The target is a head-tail connector protein from Sphingobacterium. Its binding site is a mostly helical surface with adjoining loops, mixing hydrophobic and charged side chains.

Target sequence: MVTLDQVKEALSIDYPDQDNYLDVLLKGSVSRAEKITGRNYTNPLADNYEAMPFDVQKAVVQLTATDYAVRDDIGAEGANSTADNAAIYTLRAHCKTPMF

Starting design, a 92-residue minibinder: SKKKKEIKKLDKELDKLEKKMDKEFEEIEKSSDSNDAKLARYKKFERQFLDDMNSIFRKMVKAGGPPSSDKIQKLLVKHLKKSLKLVKKLKQ

Folding the sequences together gives this model.
């Protein structure tokens, strides 16, 4: 599972001032990953629980980083769009149900 | 125990994979290739690296559960920091 500290370290954020905001973004990214993959990574008691795979963890941090950059830097759209596409592709590869 | 031996073996595999990652990032940065060629080389390496990490991760979970994942979590952050730095540099 991805932690807030991992997100902060990856973005080189060492201040606590945005911890609540980053935590909201991180939880949103986990929720997106769960929706795309059809897995639960948060509740070990869920029928569809799975320990979050390494590439899913990377995708979650990438989505969080993108959301954070978009809020604070409008000029980052091009690079962030590319990172989002890679993250979404990774998440879709973990889906067991065929897409139509 | 059998599970303890497997975790120790996988931990050594993680160390080897980390060294391979460090070497590849260094070689890409030092290369005289174009930024597009460097980015293509990185994307190919990234795919293989993530596949290898997923394989080790699944084996670790099967053998030991959460305690073995701490090194994997630290390696995730290291990989992400190096990836973000490299991509930013190549897009200058």

The site includes target Gln6, Glu9 and Ala10 near the N-terminus, a loop from Ala51 to Pro53, and a helical stretch from Phe54 to Ala65. All structures and binding effects here are computed, and only experiments could confirm them. Each step edits the parent sequence, meaning the best binder so far, and is compared with it.

Problem: Binder Leu50, in helix 2, rests against target Phe54, Asp55 and Lys58, while binder Lys81, in helix 3, meets target Glu9 and Ala10. What do L50I and K81T do together?

Solution: Predicted affinity falls, and the parent sequence stays. The variant has no reliably modelled position on the target. Both new side chains branch near the backbone, which may suit helices poorly, but their effects cannot be separated.

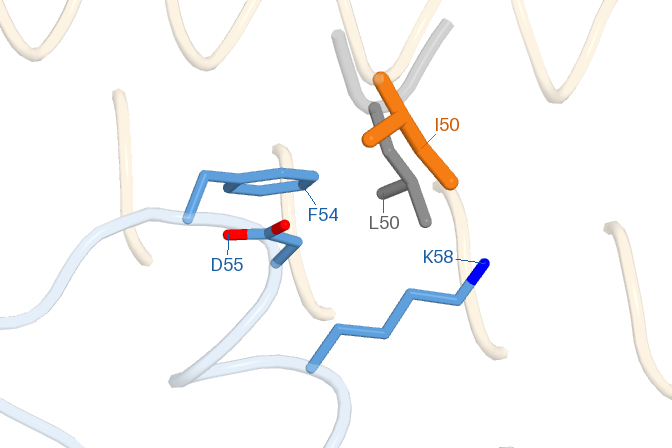
L50I beside target Phe54, Asp55 and Lys58, with the old side chain gray, the new one orange and target residues blue. Here and below, any dashes link polar atoms that lie close in one sampled model; some don't hold up in repeat predictions, and the text doesn't count them.

Problem: Binder Met53, in helix 2, touches target Phe54, and binder Lys91, in helix 3, only grazes target Thr82. How does M53R with K91M fare?

Solution: The variant is predicted to bind far worse and is dropped. Its placement is uncertain. Putting a charge into a hydrophobic contact may be costly, though either edit could be responsible.

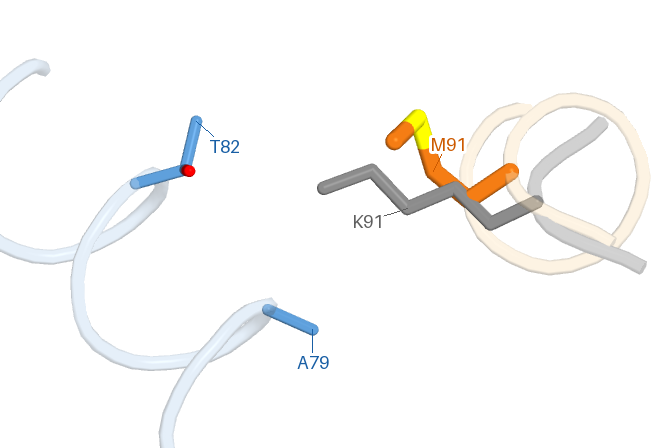
K91M near target Ala79 and Thr82, with the variant overlaid on the earlier design's pose.

Problem: Binder Glu46, in helix 2, forms a salt bridge with target Lys58. What follows from E46D?

Solution: Predicted affinity decreases, so glutamate stays. Aspartate offers the same charge on a shorter side chain, but there is no dependable bound structure to explain the loss.

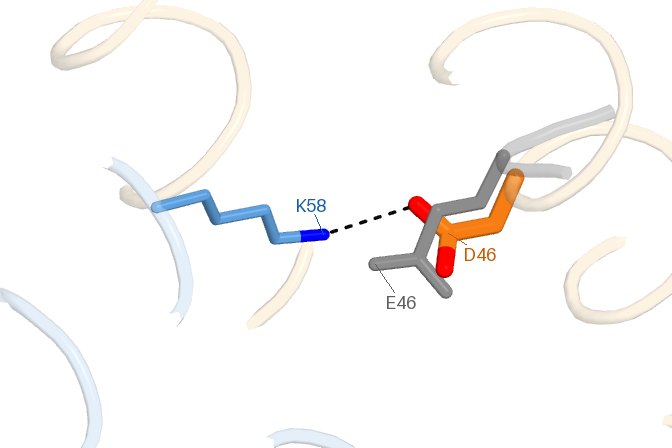
E46D beside target Lys58.

Problem: Binder Leu84, in helix 3, scarcely reaches target Ala10. What does L84F do?

Solution: Predicted affinity rises sharply, and L84F enters the parent sequence. The ring lies against target Ala10 and Ala65, and binder Ser68 gains a hydrogen bond to the backbone of target Met1. The larger side chain probably covers a hydrophobic patch that leucine leaves open.

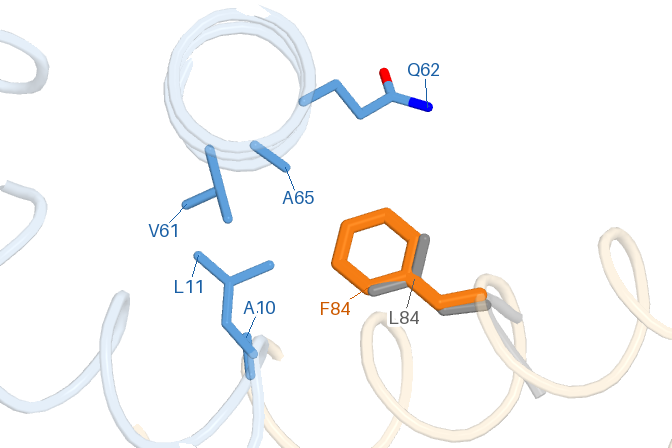
L84F among target Ala10, Leu11, Val61, Gln62 and Ala65.

Problem: Binder Leu76, in helix 3, sits against target Phe54, Gln57 and Lys58. What is the effect of L76E?

Solution: The edit is expected to reduce affinity greatly and is discarded. No trustworthy bound arrangement emerges. Burying a carboxylate probably costs more than the nearby lysine can repay.

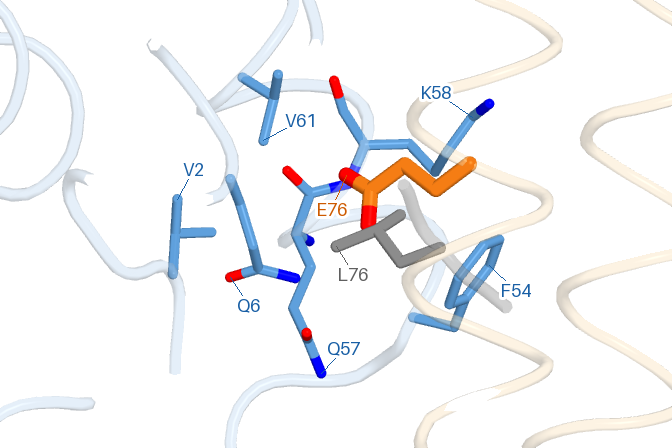
L76E among target Val2, Gln6, Phe54, Gln57, Lys58 and Val61.

Problem: Binder Met53 leans on the ring of target Phe54. How does M53F compare?

Solution: It is predicted to bind much more weakly, so methionine remains. The complex cannot be modelled with confidence. A rigid ring may not fit where a flexible chain does, even though both are hydrophobic.

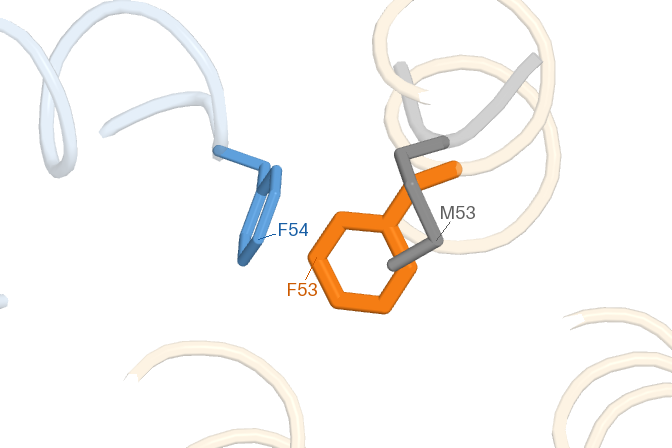
M53F beside target Phe54.

Problem: Binder Leu50 contacts target Phe54, Asp55 and Lys58. What happens with L50M?

Solution: Predicted affinity falls steeply, and leucine is retained. Methionine touches the same three residues, while the backbone of binder Gln73 loses a hydrogen bond to target Gln6. Leucine's shape may fit more closely, but the contacts hardly explain so large an effect.

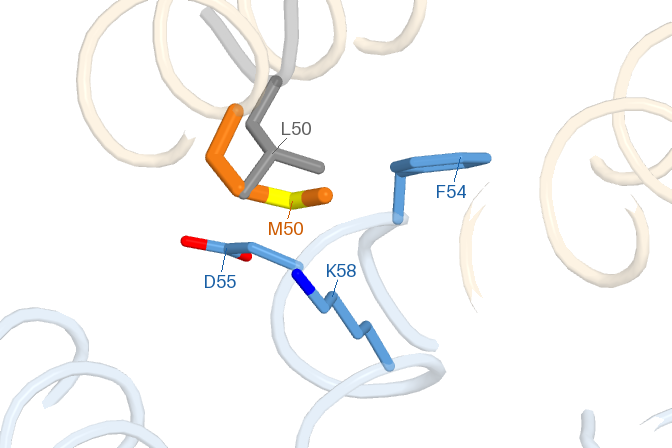
L50M beside target Phe54, Asp55 and Lys58.

Problem: Binder Ser68, in the loop between helices 2 and 3, hydrogen-bonds to the backbone of target Met1. What does S68N bring?

Solution: The variant is predicted to bind better and becomes the parent sequence. Asparagine bonds to the same backbone. Its longer amide side chain may offer better geometry, although the contacts show no clear cause.

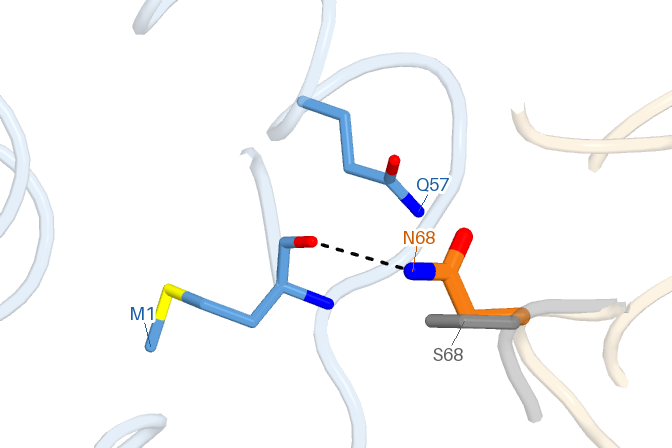
S68N near target Met1 and Gln57.

Problem: Binder Asn54, in helix 2, hydrogen-bonds to the backbone of target Phe54 and Asp55, and also bonds to and rests against that aspartate. How does N54E fare?

Solution: Predicted affinity decreases greatly, so asparagine stays. No convincing docked structure results. Glutamate's side chain cannot donate hydrogen bonds as the amide does, and it probably repels target Asp55.

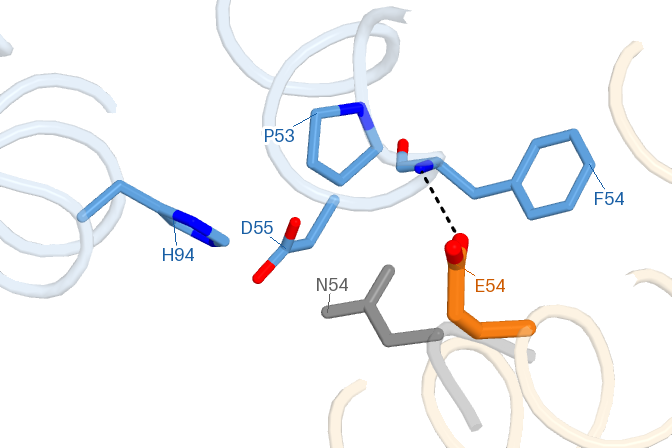
N54E near target Pro53, Phe54, Asp55 and His94.

Problem: Binder Phe57, in helix 2, covers target Ala51, Met52 and Pro53, and binder Phe84 touches target Ala10. What comes of F57E with F84W?

Solution: The pair is expected to reduce affinity, and neither edit is kept. Binder Glu57 meets target Phe54, and binder Trp84 meets target Leu11 and Ala65. Among other shifts, binder Asn54 loses some contact with target Asp55, and binder Asp51 approaches that like charge. These shifts may contribute, but neither edit can be singled out.

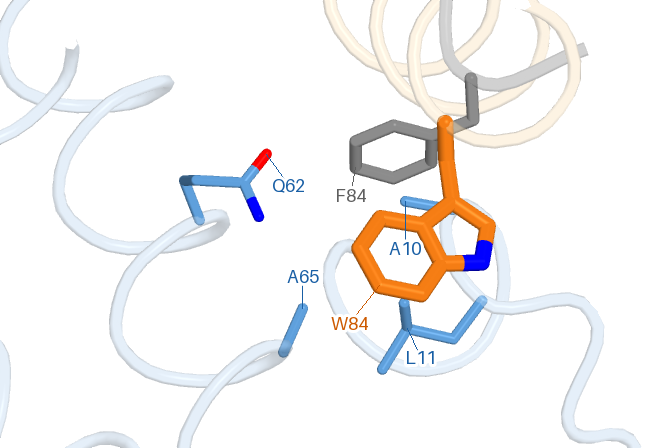
F84W among target Ala10, Leu11, Gln62 and Ala65.

Problem: Binder Phe57 still lies over target Ala51, Met52 and Pro53. What does F57D do alone?

Solution: Predicted affinity increases, and the edit is carried forward. Aspartate touches target Phe54. Binder Asn54 settles against target Pro53 and Phe54 while giving up some contact with target Asp55. A smaller residue may let the helix seat differently. That explanation is tentative, since binder Phe49 also leaves target Phe54 and binder Asp51 nears the negative target Asp55.

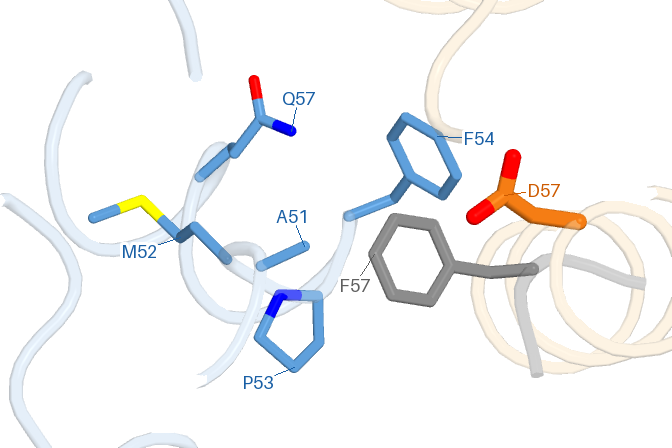
F57D near target Ala51, Met52, Pro53, Phe54 and Gln57.

Problem: Binder Lys91 has no lasting contact with the target. What is the effect of K91R?

Solution: Predicted affinity is essentially unchanged, and the parent sequence stands. Arginine finds no regular partner either, so exchanging positive residues here probably matters little.

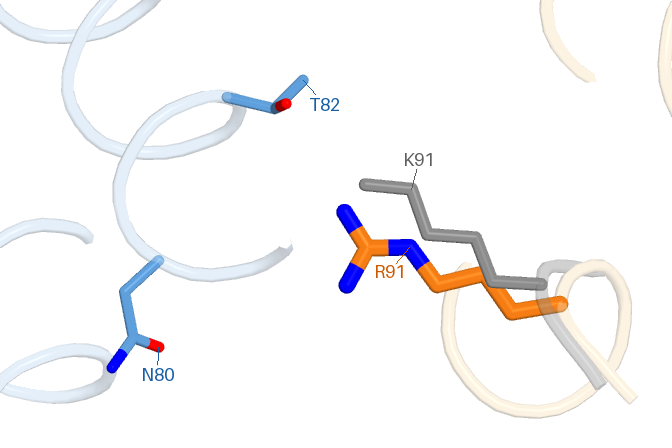
K91R near target Asn80 and Thr82.

Problem: Binder Asp57 rests against target Phe54. What happens when D57K reverses its charge?

Solution: The variant is predicted to bind far more weakly and is set aside. Lysine hydrogen-bonds to the backbone of target Ala51 and Met52 and touches target Ala51 and Phe54, while binder Asn68 loses contact with target Phe54. The long, positive chain may disturb the neighbouring loop's fit, outweighing its new bonds.

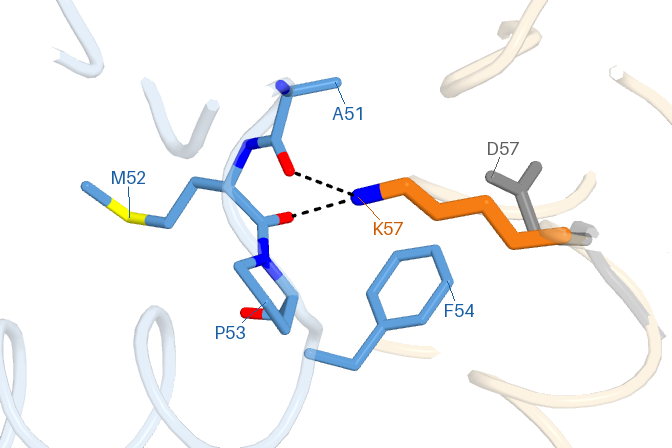
D57K beside target Ala51, Met52, Pro53 and Phe54.

Problem: Binder Glu46 lies against target Lys58 in a salt bridge, and binder Ile72, in helix 3, touches target Phe54. How do E46G and I72A fare together?

Solution: The variant is predicted to bind more tightly, and both edits join the parent sequence. Glycine makes no persistent contact, while alanine still reaches target Phe54. Binder Pro67 now meets target Ala51, and binder Leu80 leaves target Ala10. Less bulk may let the binder's loop approach, though neither edit can be credited alone.

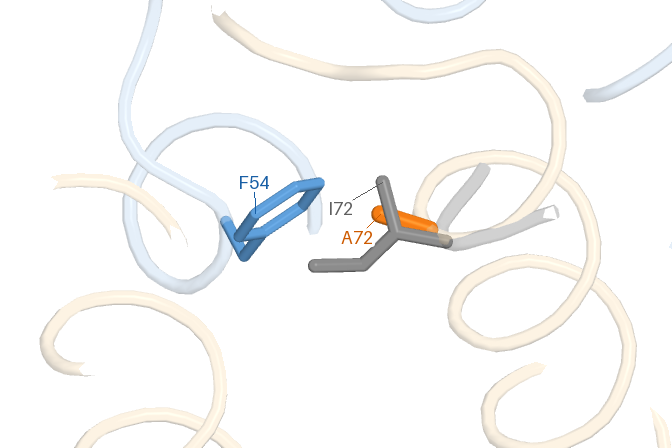
I72A beside target Phe54.

Problem: Binder Leu50 touches target Phe54, Asp55 and Lys58, and binder Leu76 touches target Phe54 and Gln57. What follows from L50I with L76Y?

Solution: Predicted affinity falls sharply, so both leucines stay. The binding geometry is unresolved. Altered branching, a bulky ring or both may spoil the fit around target Phe54.

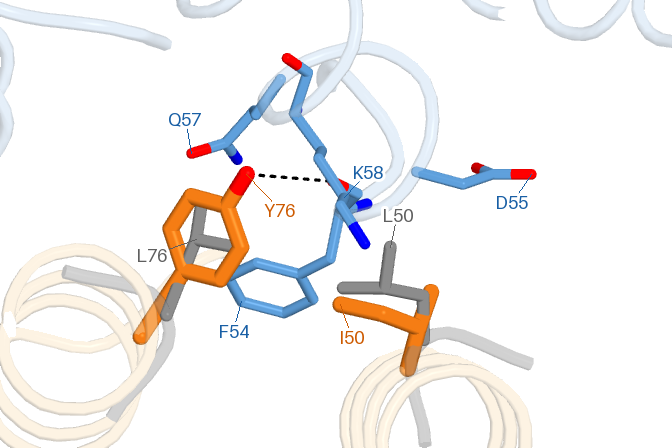
L76Y and L50I beside target Phe54, Asp55, Gln57 and Lys58.

Problem: Binder Ala72 meets target Phe54, and binder Leu80, in helix 3, meets target Lys58 and Val61. What do A72V and L80W do?

Solution: Together they are expected to reduce affinity greatly, and both are dropped. Valine keeps alanine's contact, and tryptophan adds target Val2, Ala10 and Gln57. Binder Tyr42 and His79 gain hydrogen bonds to target Lys58, but binder Asn54, Pro67 and Asn68 lose contacts along the target's Ala51 to Pro53 loop. Added bulk at either position may lever the binder off that loop.

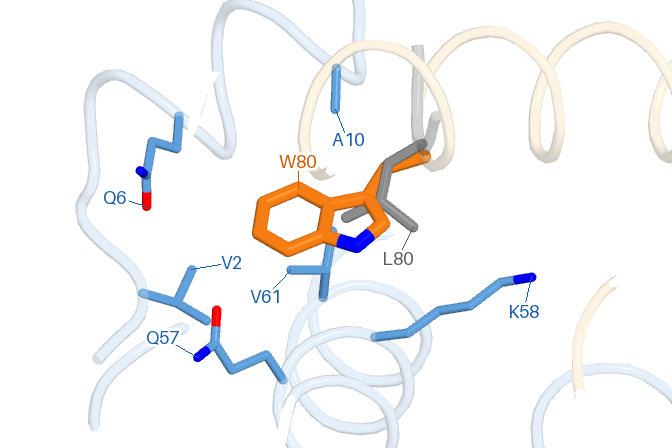
L80W among target Val2, Gln6, Ala10, Gln57, Lys58 and Val61.

Problem: Binder Gln73, in helix 3, hydrogen-bonds to target Gln6 and Gln57. How does Q73Y compare?

Solution: It is predicted to bind far worse, and glutamine stays. Tyrosine rests on target Gln6 but makes neither bond. Binder Pro67 and Asn68 again lose contacts with the target's loop, despite gains elsewhere at target Lys58 and Ala10. The ring probably cannot replace the amide's paired hydrogen bonds.

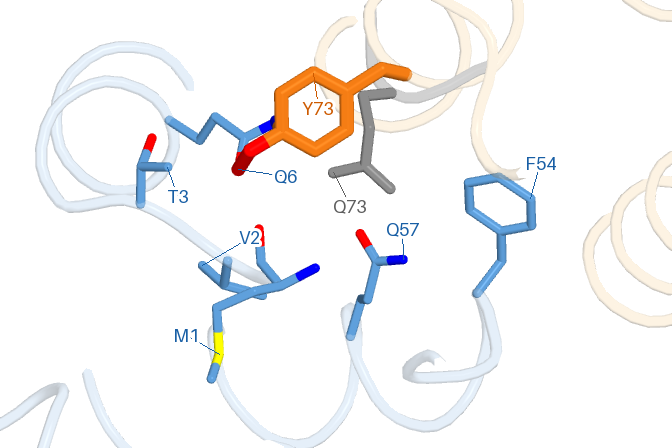
Q73Y near target Met1, Val2, Thr3, Gln6, Phe54 and Gln57.

The best design overall carries E46G, F57D, S68N, I72A and L84F. It is predicted to bind far better than the start, with a confidently modelled interface.

Final sequence: SKKKKEIKKLDKELDKLEKKMDKEFEEIEKSSDSNDAKLARYKKFGRQFLDDMNSIDRKMVKAGGPPNSDKAQKLLVKHLKKSFKLVKKLKQ

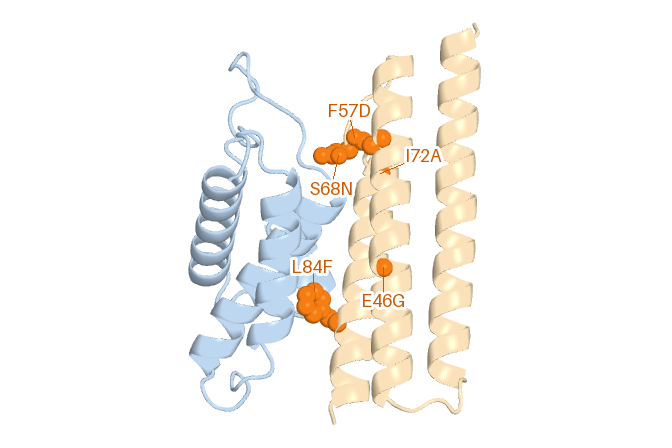
The final complex, with the target pale blue, the binder pale orange and side chains that differ from the start as orange spheres.

The predictions favor a binder that surrounds target Phe54 with closely fitting aliphatic side chains: Leu50, Met53, Leu76 and a small Ala72. Further along helix 3, binder Leu80 meets target Lys58 and Val61, and binder Phe84 covers target Leu11, Val61, Gln62 and Ala65. That phenylalanine gives the largest predicted gain of any step.

Around this core, the predictions favor neutral amides. Binder Asn54 bonds to target Asp55 and the backbone of target Phe54, binder Asn68 to the backbone of target Met52 in the final model, and binder Gln73 to target Gln6 and Gln57. Binder position 57 does better with aspartate than with phenylalanine or lysine. The salt bridge from binder position 46 is dispensable, at least when glycine there accompanies Ala72.

On the binder, the predictions argue against glutamate at 54 or 76, aromatic rings at 53 or 73, methionine at 50, and enlarging 72 and 80 together. Extra contacts alone do not raise predicted affinity, particularly when they come at the expense of the fit around target Phe54 and the loop before it.